# Side-chain replacements in an antibody Fv against an AsnC/Lrp domain protein

The target is the transcription regulator AsnC/Lrp ligand binding domain-containing protein from Candidatus Bathyarchaeota archaeon.

Target sequence: MRAYILVDIQPGRESDILTHLATVEGIVYADVVHGAFDLVVVLEGDPETIDKTIMRIRRLPYVKKTESMLSFHPTSWEELSYELSSGTMAKSRVERT

Starting Fv, numbered sequentially along each chain: VH: QVQLVQSGAELKKPGSSVKVSCKASGYDIADSVMNWVKQAPGQGLEWIGRINPYFDEIHYNQDFKDKATLTVDKSTNTAYMELSSLRSEDTAVYYCARRIFTYFADWGQGTLVTVSS VL: DIQMTQSPSTLSASVGDRVTITCKASENVGTTVSWYQQKPGKAPKLLIYGASTLQTGVPSRFSGSGSGTDFTLTISSLQPDDFATYYCGQKSYYSFTFGQGTKVEVK

This is the structural model for those sequences.
């Protein structure tokens, strides 16, 4: 299961929070973004593990708020690319957006 | 410039213990997860355990939980692994490795521990 | 509890060959796989993380692919510096598992 966590942090603390995020179990990737939120954090695990990881992220210093997006159809970019390149367009995978 | 410098080779007798050090430079050891890995002569890599000093958490591979003890001294920026009740099968090179997210980004040079009578 | 089955155990190849090494996870692990290179007497070195992301400073002839259970490391054109042993590794929530290794040696 994959989840995308949008994180809003105290301005100017992006590198500090990335250092801390690297220690959190269940996080596979994090990136600084521009927009309504400051970070995108990618989690992988079962639902209980994902929830545990979100709670740990929310307790990190400089974290103001988080919003969670769960993948209802956990398709990797590789799987989607293979289906598109093979001329097979899985209706359910394209319709997710 | 992240570096992990391990203590020198050790020659030990069965039944004794050894404490291997891993001194970190270029980052604060309190803000990272330190892992330890065993490689017996001619064999593959075997994960021993990890210590997360940020959350005060330690987890061991079940095969090592009665063998290895992991600690961190934040004031000297140094991680330690102690191996107890040494036996000949504990003869190996031991590595420390810094974890970032899901991978081991930086590795120490290794410490050879030899257990012989 | 996750097992990583790496194949082949040994591979003989020549400079210029395309080399493919596989790892199979005992269950779906998403993209939590990394690849390491180790030369005799040296520490392992990270090549690829997140199944497919190349570590900084690693030559572009190395690539990784896979998601779920099946993972592949590819060397597009083997160079003399690439004769080494390669390991996959998988991060579970609290632990880590290595594959048994693939030795790439001179044909």
């Amino acid at each position: 299961m994959r989840a995308y966590i949008l994180v809003d942090i105290q301005p100017g603390r992006e590198s500090d929070i990335l250092t801390h995020l690297a220690t959190v179990e269940g996080i596979v990737y994090a990136d600084v973004v521009h927009g309504a939120f400051d970070l995108v954090v990618v989690l992988e695990g079962d639902p209980e593990t994902i929830d545990k990881t979100i709670m740990r992220i929310r307790r990190l210093p400089y974290v103001k708020k988080t919003e969670s997006m769960l993948s209802f159809h956990p398709t990797s970019w590789e799987e989607l690319s293979y289906e598109l390149s093979s001329g097979t367009m899985a209706k359910s995978r394209v319709e997710r957006t | 410039q992240v570096q992990l410098v391990q203590s020198g080779a050790e020659l030990k007798k069965p039944g004794s213990s050894v404490k291997v050090s891993c001194k970190a430079s270029g980052y604060d050891i309190a803000d990272s997860v330190m892992n330890w890995v065993k490689q017996a002569p001619g064999q593959g890599l075997e994960w021993i355990g990890r210590i997360n000093p940020y959350f005060d958490e330690i987890h061991y591979n079940q095969d090592f939980k009665d063998k290895a003890t992991l600690t961190v001294d934040k004031s000297t920026n140094t991680a330690y692994m102690e191996l107890s009740s040494l036996r000949s099968e504990d003869t190996a090179v031991y590595y420390c490795a810094r974890r970032i997210f899901t991978y081991f980004a930086d590795w120490g040079q290794g410490t050879l521990v030899t257990v012989s009578s | 509890d996750i097992q990583m089955t790496q194949s082949p155990s040994t591979l003989s190849a020549s400079v210029g060959d395309r080399v493919t090494i596989t790892c199979k996870a005992s269950e779906n692990v998403g993209t939590t796989v990394s690849w390491y290179q180790q030369k005799p007497g040296k520490a392992p070195k990270l090549l690829i993380y997140g199944a497919s992301t190349l570590q900084t400073g690693v030559p572009s002839r190395f690539s990784g692919s896979g998601s779920g259970t099946d993972f592949t490391l590819t060397i597009s054109s083997l160079q003399p510096d690439d004769f080494a042993t390669y390991y996959c590794g998988q991060k579970s929530y609290y632990s880590f598992t290595f594959g048994q290794g693939t030795k790439v040696e001179v044909k």

All structures and effects on binding described here are computed estimates, presumably reasonable, and none has been measured.

## The heavy-chain loops around target residues 21 to 30

The first variant changes heavy arginine 99 to tyrosine and light threonine 31 to histidine. In the starting design, the initial reference, heavy Arg99 forms a salt bridge with target Glu25 and a hydrogen bond to the target Thr23 backbone, while light Thr31 hydrogen-bonds to target Glu44. The calculation strongly disfavors the pair. No reliable binding geometry emerges, perhaps because these polar links are disrupted, though neither replacement can be blamed alone.

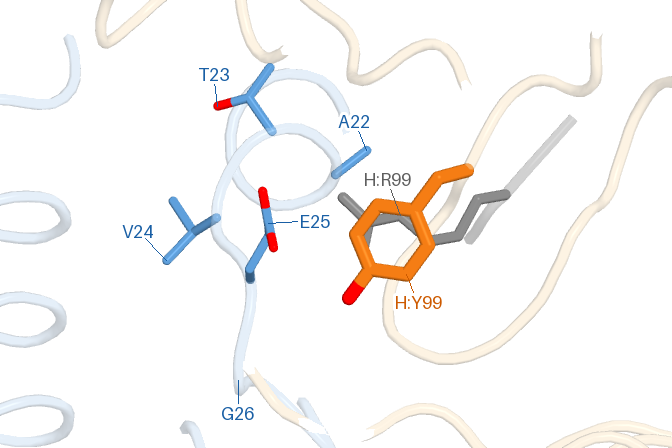
Heavy arginine 99 (gray) to tyrosine (orange), beside target Thr23, Glu25 and their neighbors (blue). In every panel, a dashed line is a polar contact in that particular model; the text goes by what most predictions agree on, which may be fewer bonds.

Heavy phenylalanine 101 to methionine alters a CDR-H3 residue that lies against target Leu21, Ala22 and Ile27 through Ala30, with a backbone hydrogen bond to Ala22. This variant is predicted to bind far worse. Its placement is uncertain, and a flexible thioether probably cannot cover this hydrophobic patch as a broad, rigid ring does.

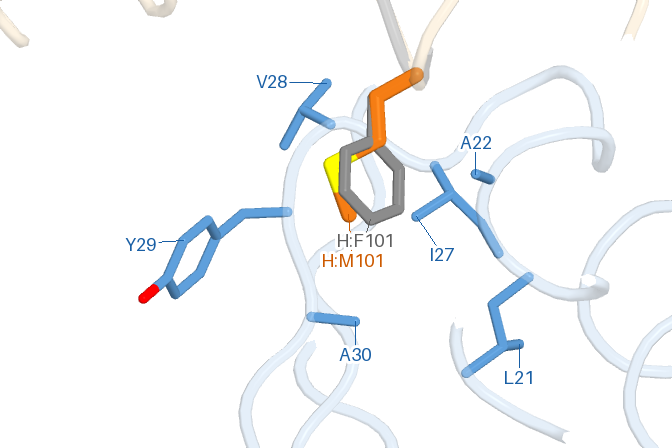
Heavy phenylalanine 101 to methionine, overlaid on the reference with target Leu21, Ala22 and Ile27 through Ala30.

Heavy arginine 99 to glutamine is combined with heavy alanine 105 to lysine. The arginine holds target Thr23 and Glu25, whereas the alanine has no lasting contact. By the model, binding becomes much less likely, with no settled complex. A lysine elsewhere in the loop apparently cannot stand in for the arginine, although it may also do harm of its own.

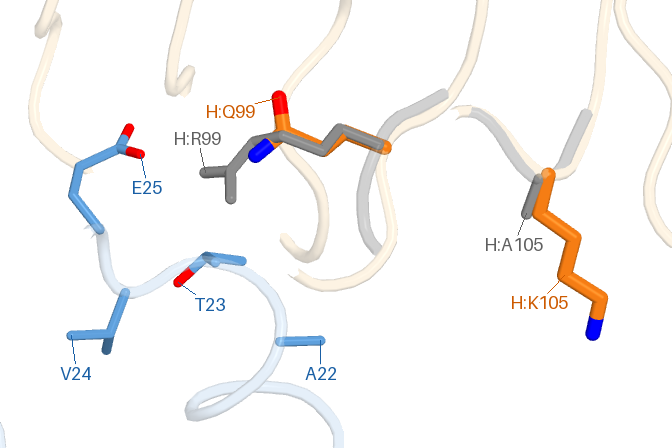
Heavy arginine 99 to glutamine and alanine 105 to lysine, overlaid on the reference near target Ala22 through Glu25.

In CDR-H2, heavy phenylalanine 55 to histidine replaces a ring resting on target Val24 and Arg56. The replacement is predicted to be severely damaging. New contacts cannot be assigned, but the smaller, more polar imidazole plausibly makes a poor partner for valine and the aliphatic stem of arginine.

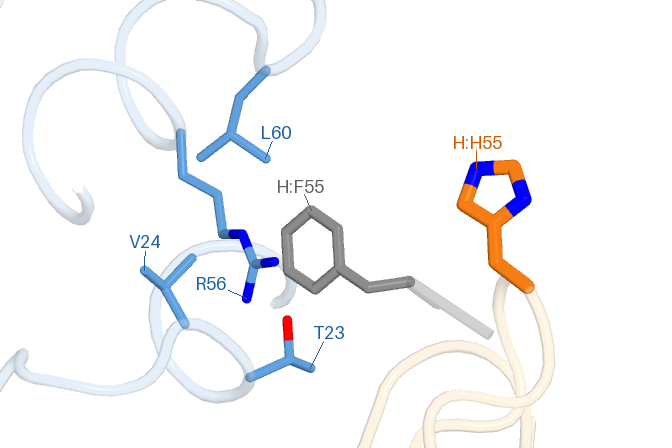
Heavy phenylalanine 55 to histidine, overlaid on the reference with target Val24, Arg56 and Leu60.

Heavy arginine 50 to serine acts on another salt bridge to target Glu25. Predicted binding is far worse, and the model finds no dependable orientation for the Fv. Serine may be too short to reach the glutamate or fill the space beside it, so charge need not be the whole explanation.

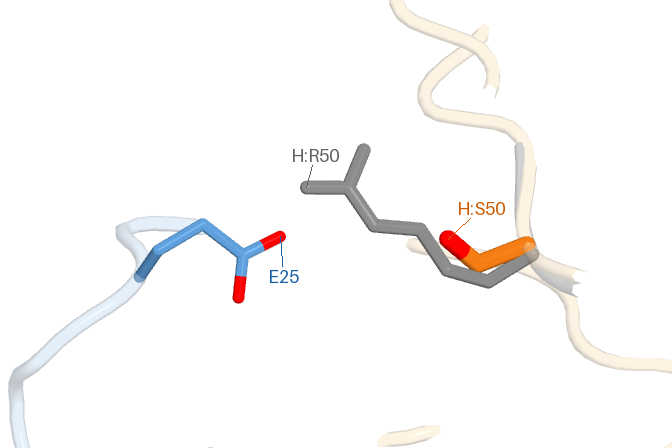
Heavy arginine 50 to serine, overlaid on the reference beside target Glu25.

## CDR-L3 and the target helix bearing Lys52

Light tyrosine 93 to tryptophan enlarges a residue that contacts target Glu25, Gly26, Thr49 and Lys52 and hydrogen-bonds to target Thr53. The variant is heavily disfavored by the calculation and lacks a well-defined binding mode. The indole may fit poorly between the target's loop and helix.

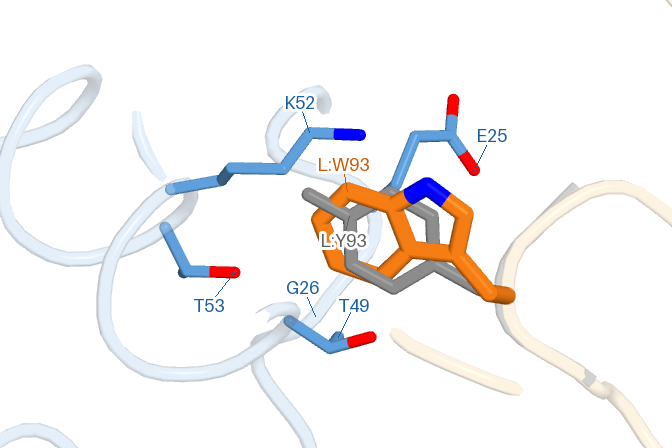
Light tyrosine 93 to tryptophan, among target Glu25, Gly26, Thr49, Lys52 and Thr53.

Next to it, light tyrosine 94 to glutamate changes a residue that only grazes target Lys52. The model makes this Fv much less likely to bind. No trustworthy geometry supports a salt bridge to the lysine. The ring may help shape the loop, or an acid may be unwelcome near target Glu25; the slight original contact does not explain so large an effect.

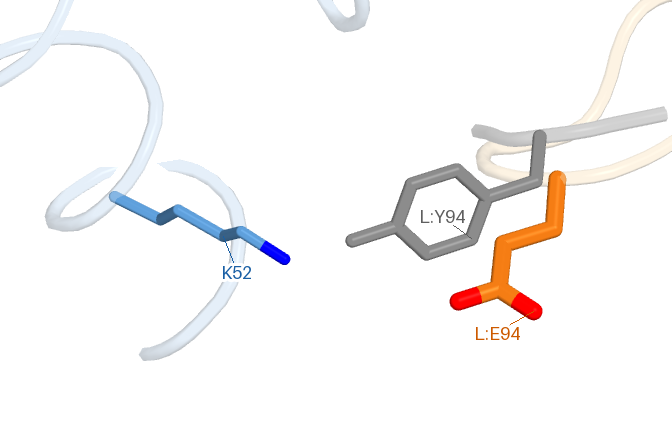
Light tyrosine 94 to glutamate, overlaid on the reference beside target Lys52.

Light tyrosine 93 to asparagine puts a small amide in place of the ring spanning target Gly26 and Lys52. This too is predicted to bind far worse, leaving the complex unresolved. Together with the tryptophan result, it suggests that the site prefers tyrosine's particular size and shape.

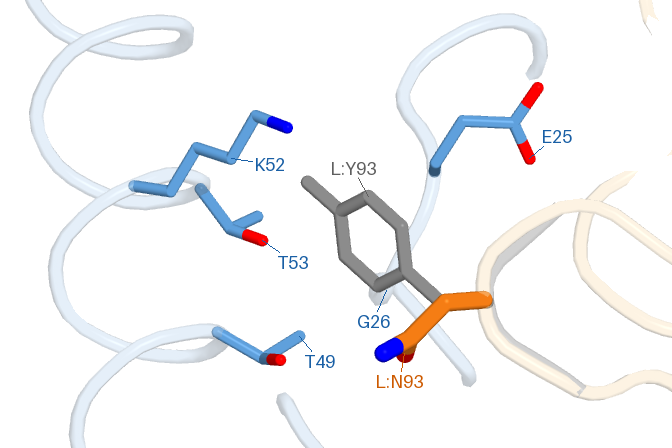
Light tyrosine 93 to asparagine, overlaid on the reference with target Gly26, Thr49, Lys52 and Thr53.

## The flanks of heavy Phe101

Heavy isoleucine 100 to leucine moves the branch point of a side chain that just reaches target Ala22. The calculation favors it, and it becomes the reference. Leucine's own contact remains marginal. Elsewhere, light Thr32 meets target Val28, heavy Asp31 leaves target Thr19, and hydrogen bonds are lost from light Thr31 to target Glu44 and from light Tyr93 to target Thr53. These shifts do not readily explain the gain, although removing a β-branch might ease the conformation of CDR-H3.

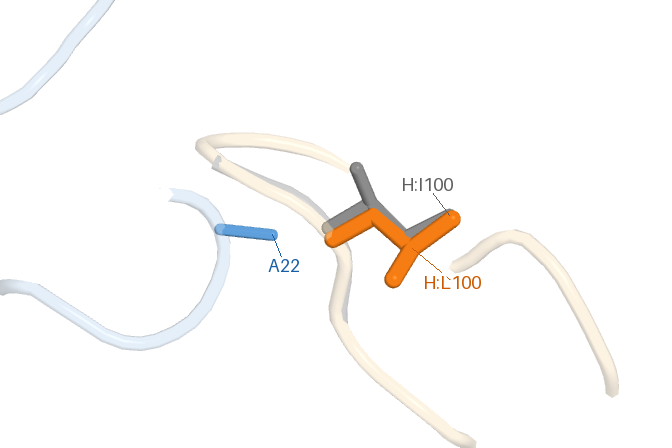
Heavy isoleucine 100 to leucine, beside target Ala22.

On the other flank, heavy threonine 102 to histidine replaces a residue now in faint contact with target Ile27 and Val28. The replacement is predicted to be tolerated, with essentially no change, and is not carried forward. Histidine hydrogen-bonds to the target Val28 backbone, which may only repay the cost of removing water from both partners.

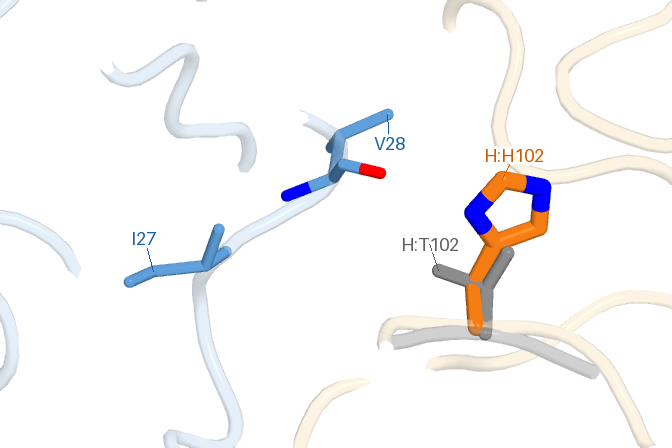
Heavy threonine 102 to histidine, beside target Ile27 and Val28.

## CDR-L3 and CDR-H1

Light tyrosine 93 to aspartate comes with light tyrosine 94 to glycine. In the reference, the former tyrosine lies against target Glu25, Gly26, Thr49 and Lys52, and the latter hydrogen-bonds to Lys52. The combination is predicted to be highly damaging and yields no credible arrangement. Lost aromatic surface, repulsion from target Glu25 and a looser backbone could each contribute.

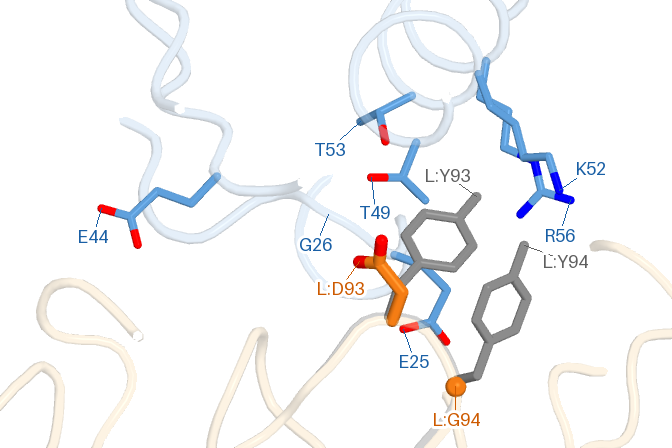
Light tyrosine 93 to aspartate and tyrosine 94 to glycine, overlaid on the reference near target Glu25, Thr49 and Lys52.

Heavy serine 32 to histidine alters a CDR-H1 residue that brushes target Thr23. Binding is far less likely, by the model. The histidine cannot be placed with confidence, but its ring may crowd the target helix or the neighboring antibody loops.

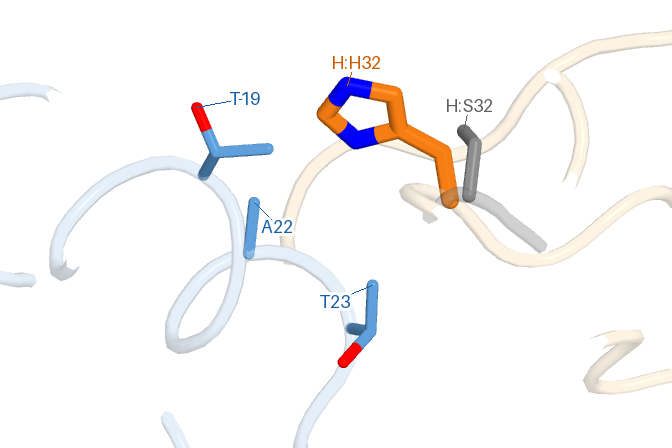
Heavy serine 32 to histidine, overlaid on the reference with target Thr19, Ala22 and Thr23.

Heavy aspartate 28 to asparagine is paired with light phenylalanine 96 to tyrosine, at positions without consistent target contact. The variant is predicted to bind better and becomes the reference. Neither new residue engages the target, but light Thr31 regains its hydrogen bond to target Glu44 as light Thr32 leaves target Val28. The benefit is presumably indirect, through charge or loop positioning, and cannot be assigned to either replacement.

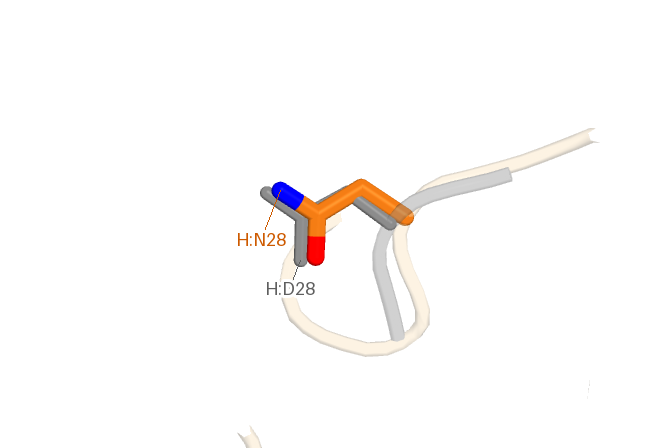
Heavy aspartate 28 to asparagine, with no target residue near enough to draw.

## Target Glu25 and the adjoining hydrophobic patch

Heavy arginine 50 to asparagine revisits the salt bridge to target Glu25. Predicted binding is about the same, and the reference keeps its arginine. Asparagine only skims the glutamate; light Tyr94 moves against it, heavy His59 loses touch with it, and light Tyr93 again hydrogen-bonds to target Thr53. This salt bridge therefore seems dispensable here. The contrast with serine could reflect the larger amide, these compensating contacts, or the replacements adopted in between.

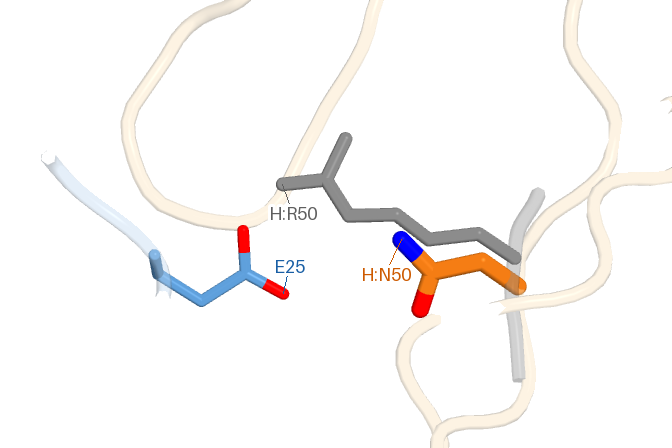
Heavy arginine 50 to asparagine, beside target Glu25.

Heavy phenylalanine 101 to valine and light tyrosine 93 to leucine exchange rings for aliphatic groups. The phenylalanine covers the patch around target Ala22 and Val28, and the tyrosine meets target Glu25, Thr49 and Lys52. The calculation strongly disfavors this variant and gives it no definite orientation. The effects cannot be separated, but earlier variants at both positions suggest that shape matters beyond hydrophobicity.

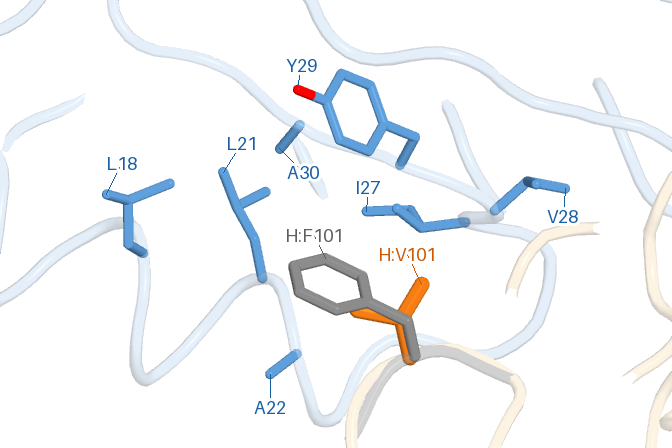
Heavy phenylalanine 101 to valine, overlaid on the reference with target Leu21, Ala22 and Ile27 through Ala30.

## CDR-H2 and the light-chain periphery

Heavy proline 53 to leucine accompanies light tyrosine 96 to phenylalanine, a reversion. Neither old residue touches the target steadily. The pair is predicted to be advantageous and is adopted as the reference. The new residues also lack steady contacts, but heavy Asn52 gains a hydrogen bond to target Glu25 and heavy Tyr54 settles against target Thr23. Releasing the proline may let its neighbors adjust, although the reversion could also contribute.

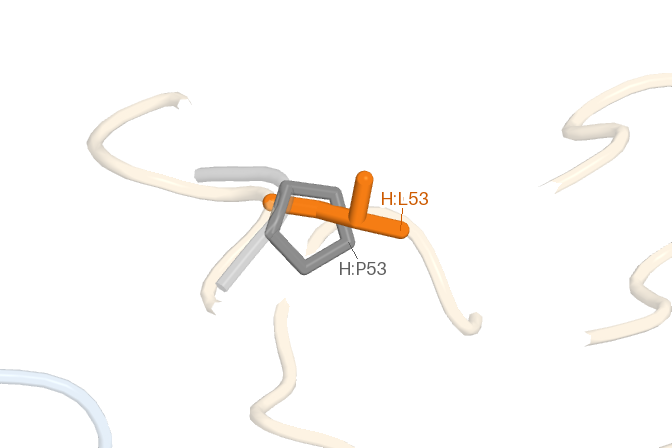
Heavy proline 53 to leucine, with the earlier Fv overlaid on the new complex and no target residue close enough to draw.

Heavy leucine 53 to valine is combined with light asparagine 28 to lysine, again at positions with no persistent target contact. By the model, this variant is more likely to bind, and both replacements are kept. Neither makes a steady contact, while heavy Tyr54 adds a hydrogen bond to target His20. A further adjustment of CDR-H2 is plausible, as is a longer-range effect of the added positive charge.

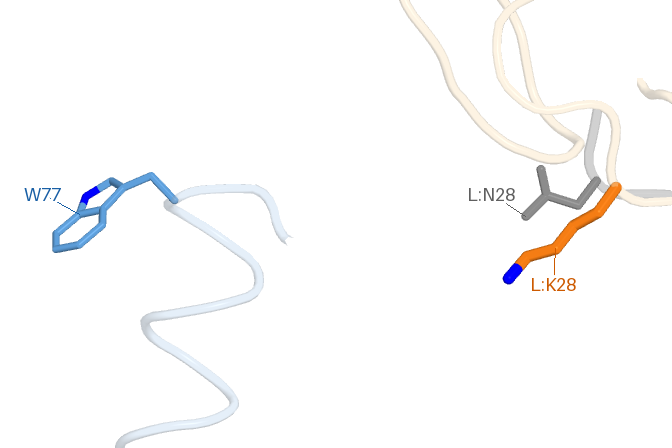
Light asparagine 28 to lysine, shown with target Trp77.

## The interface as a whole

This last variant is the best design overall and is predicted to bind far better than the start. It differs by heavy Asn28, Val53 and Leu100 and light Lys28, and its interface is modelled with confidence.

Its sequence is: VH: QVQLVQSGAELKKPGSSVKVSCKASGYNIADSVMNWVKQAPGQGLEWIGRINVYFDEIHYNQDFKDKATLTVDKSTNTAYMELSSLRSEDTAVYYCARRLFTYFADWGQGTLVTVSS VL: DIQMTQSPSTLSASVGDRVTITCKASEKVGTTVSWYQQKPGKAPKLLIYGASTLQTGVPSRFSGSGSGTDFTLTISSLQPDDFATYYCGQKSYYSFTFGQGTKVEVK

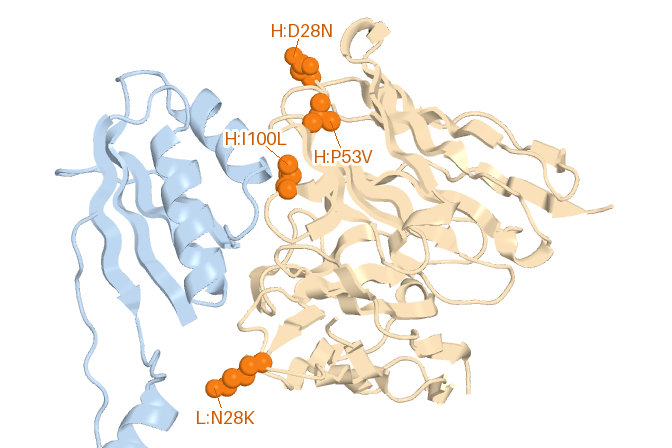
The whole final complex, with the target pale blue, the Fv pale orange and side chains that differ from the start as orange spheres.

The predictions favor aromatic rings of particular shape on this target. Heavy Phe101 covers the hydrophobic patch between the target's Ala22 helix and Val28 strand, flanked by heavy Leu100 and Thr102. Heavy Tyr54 and Phe55 cover target His20, Thr23, Val24, Arg56 and Leu60, while light Tyr93 spans the target's Glu25 loop and Lys52 helix, with light Tyr94 hydrogen-bonding to that lysine.

The modelled polar network centers on target Glu25, which meets heavy Arg50, Asn52 and Arg99 and light Lys91. Heavy position 50 also tolerates asparagine, whereas arginine appears worth keeping at heavy 99, although it is never replaced alone. Heavy Glu57 pairs with target Arg56, and light Thr31 with target Glu44.

The calculation argues against the tested substitutes for the rings at heavy 55 and 101 and light 93, and against acids in CDR-L3, serine at heavy 50 and a bulky ring at heavy 32. It favors preserving the central contacts while making modest replacements beside and behind them.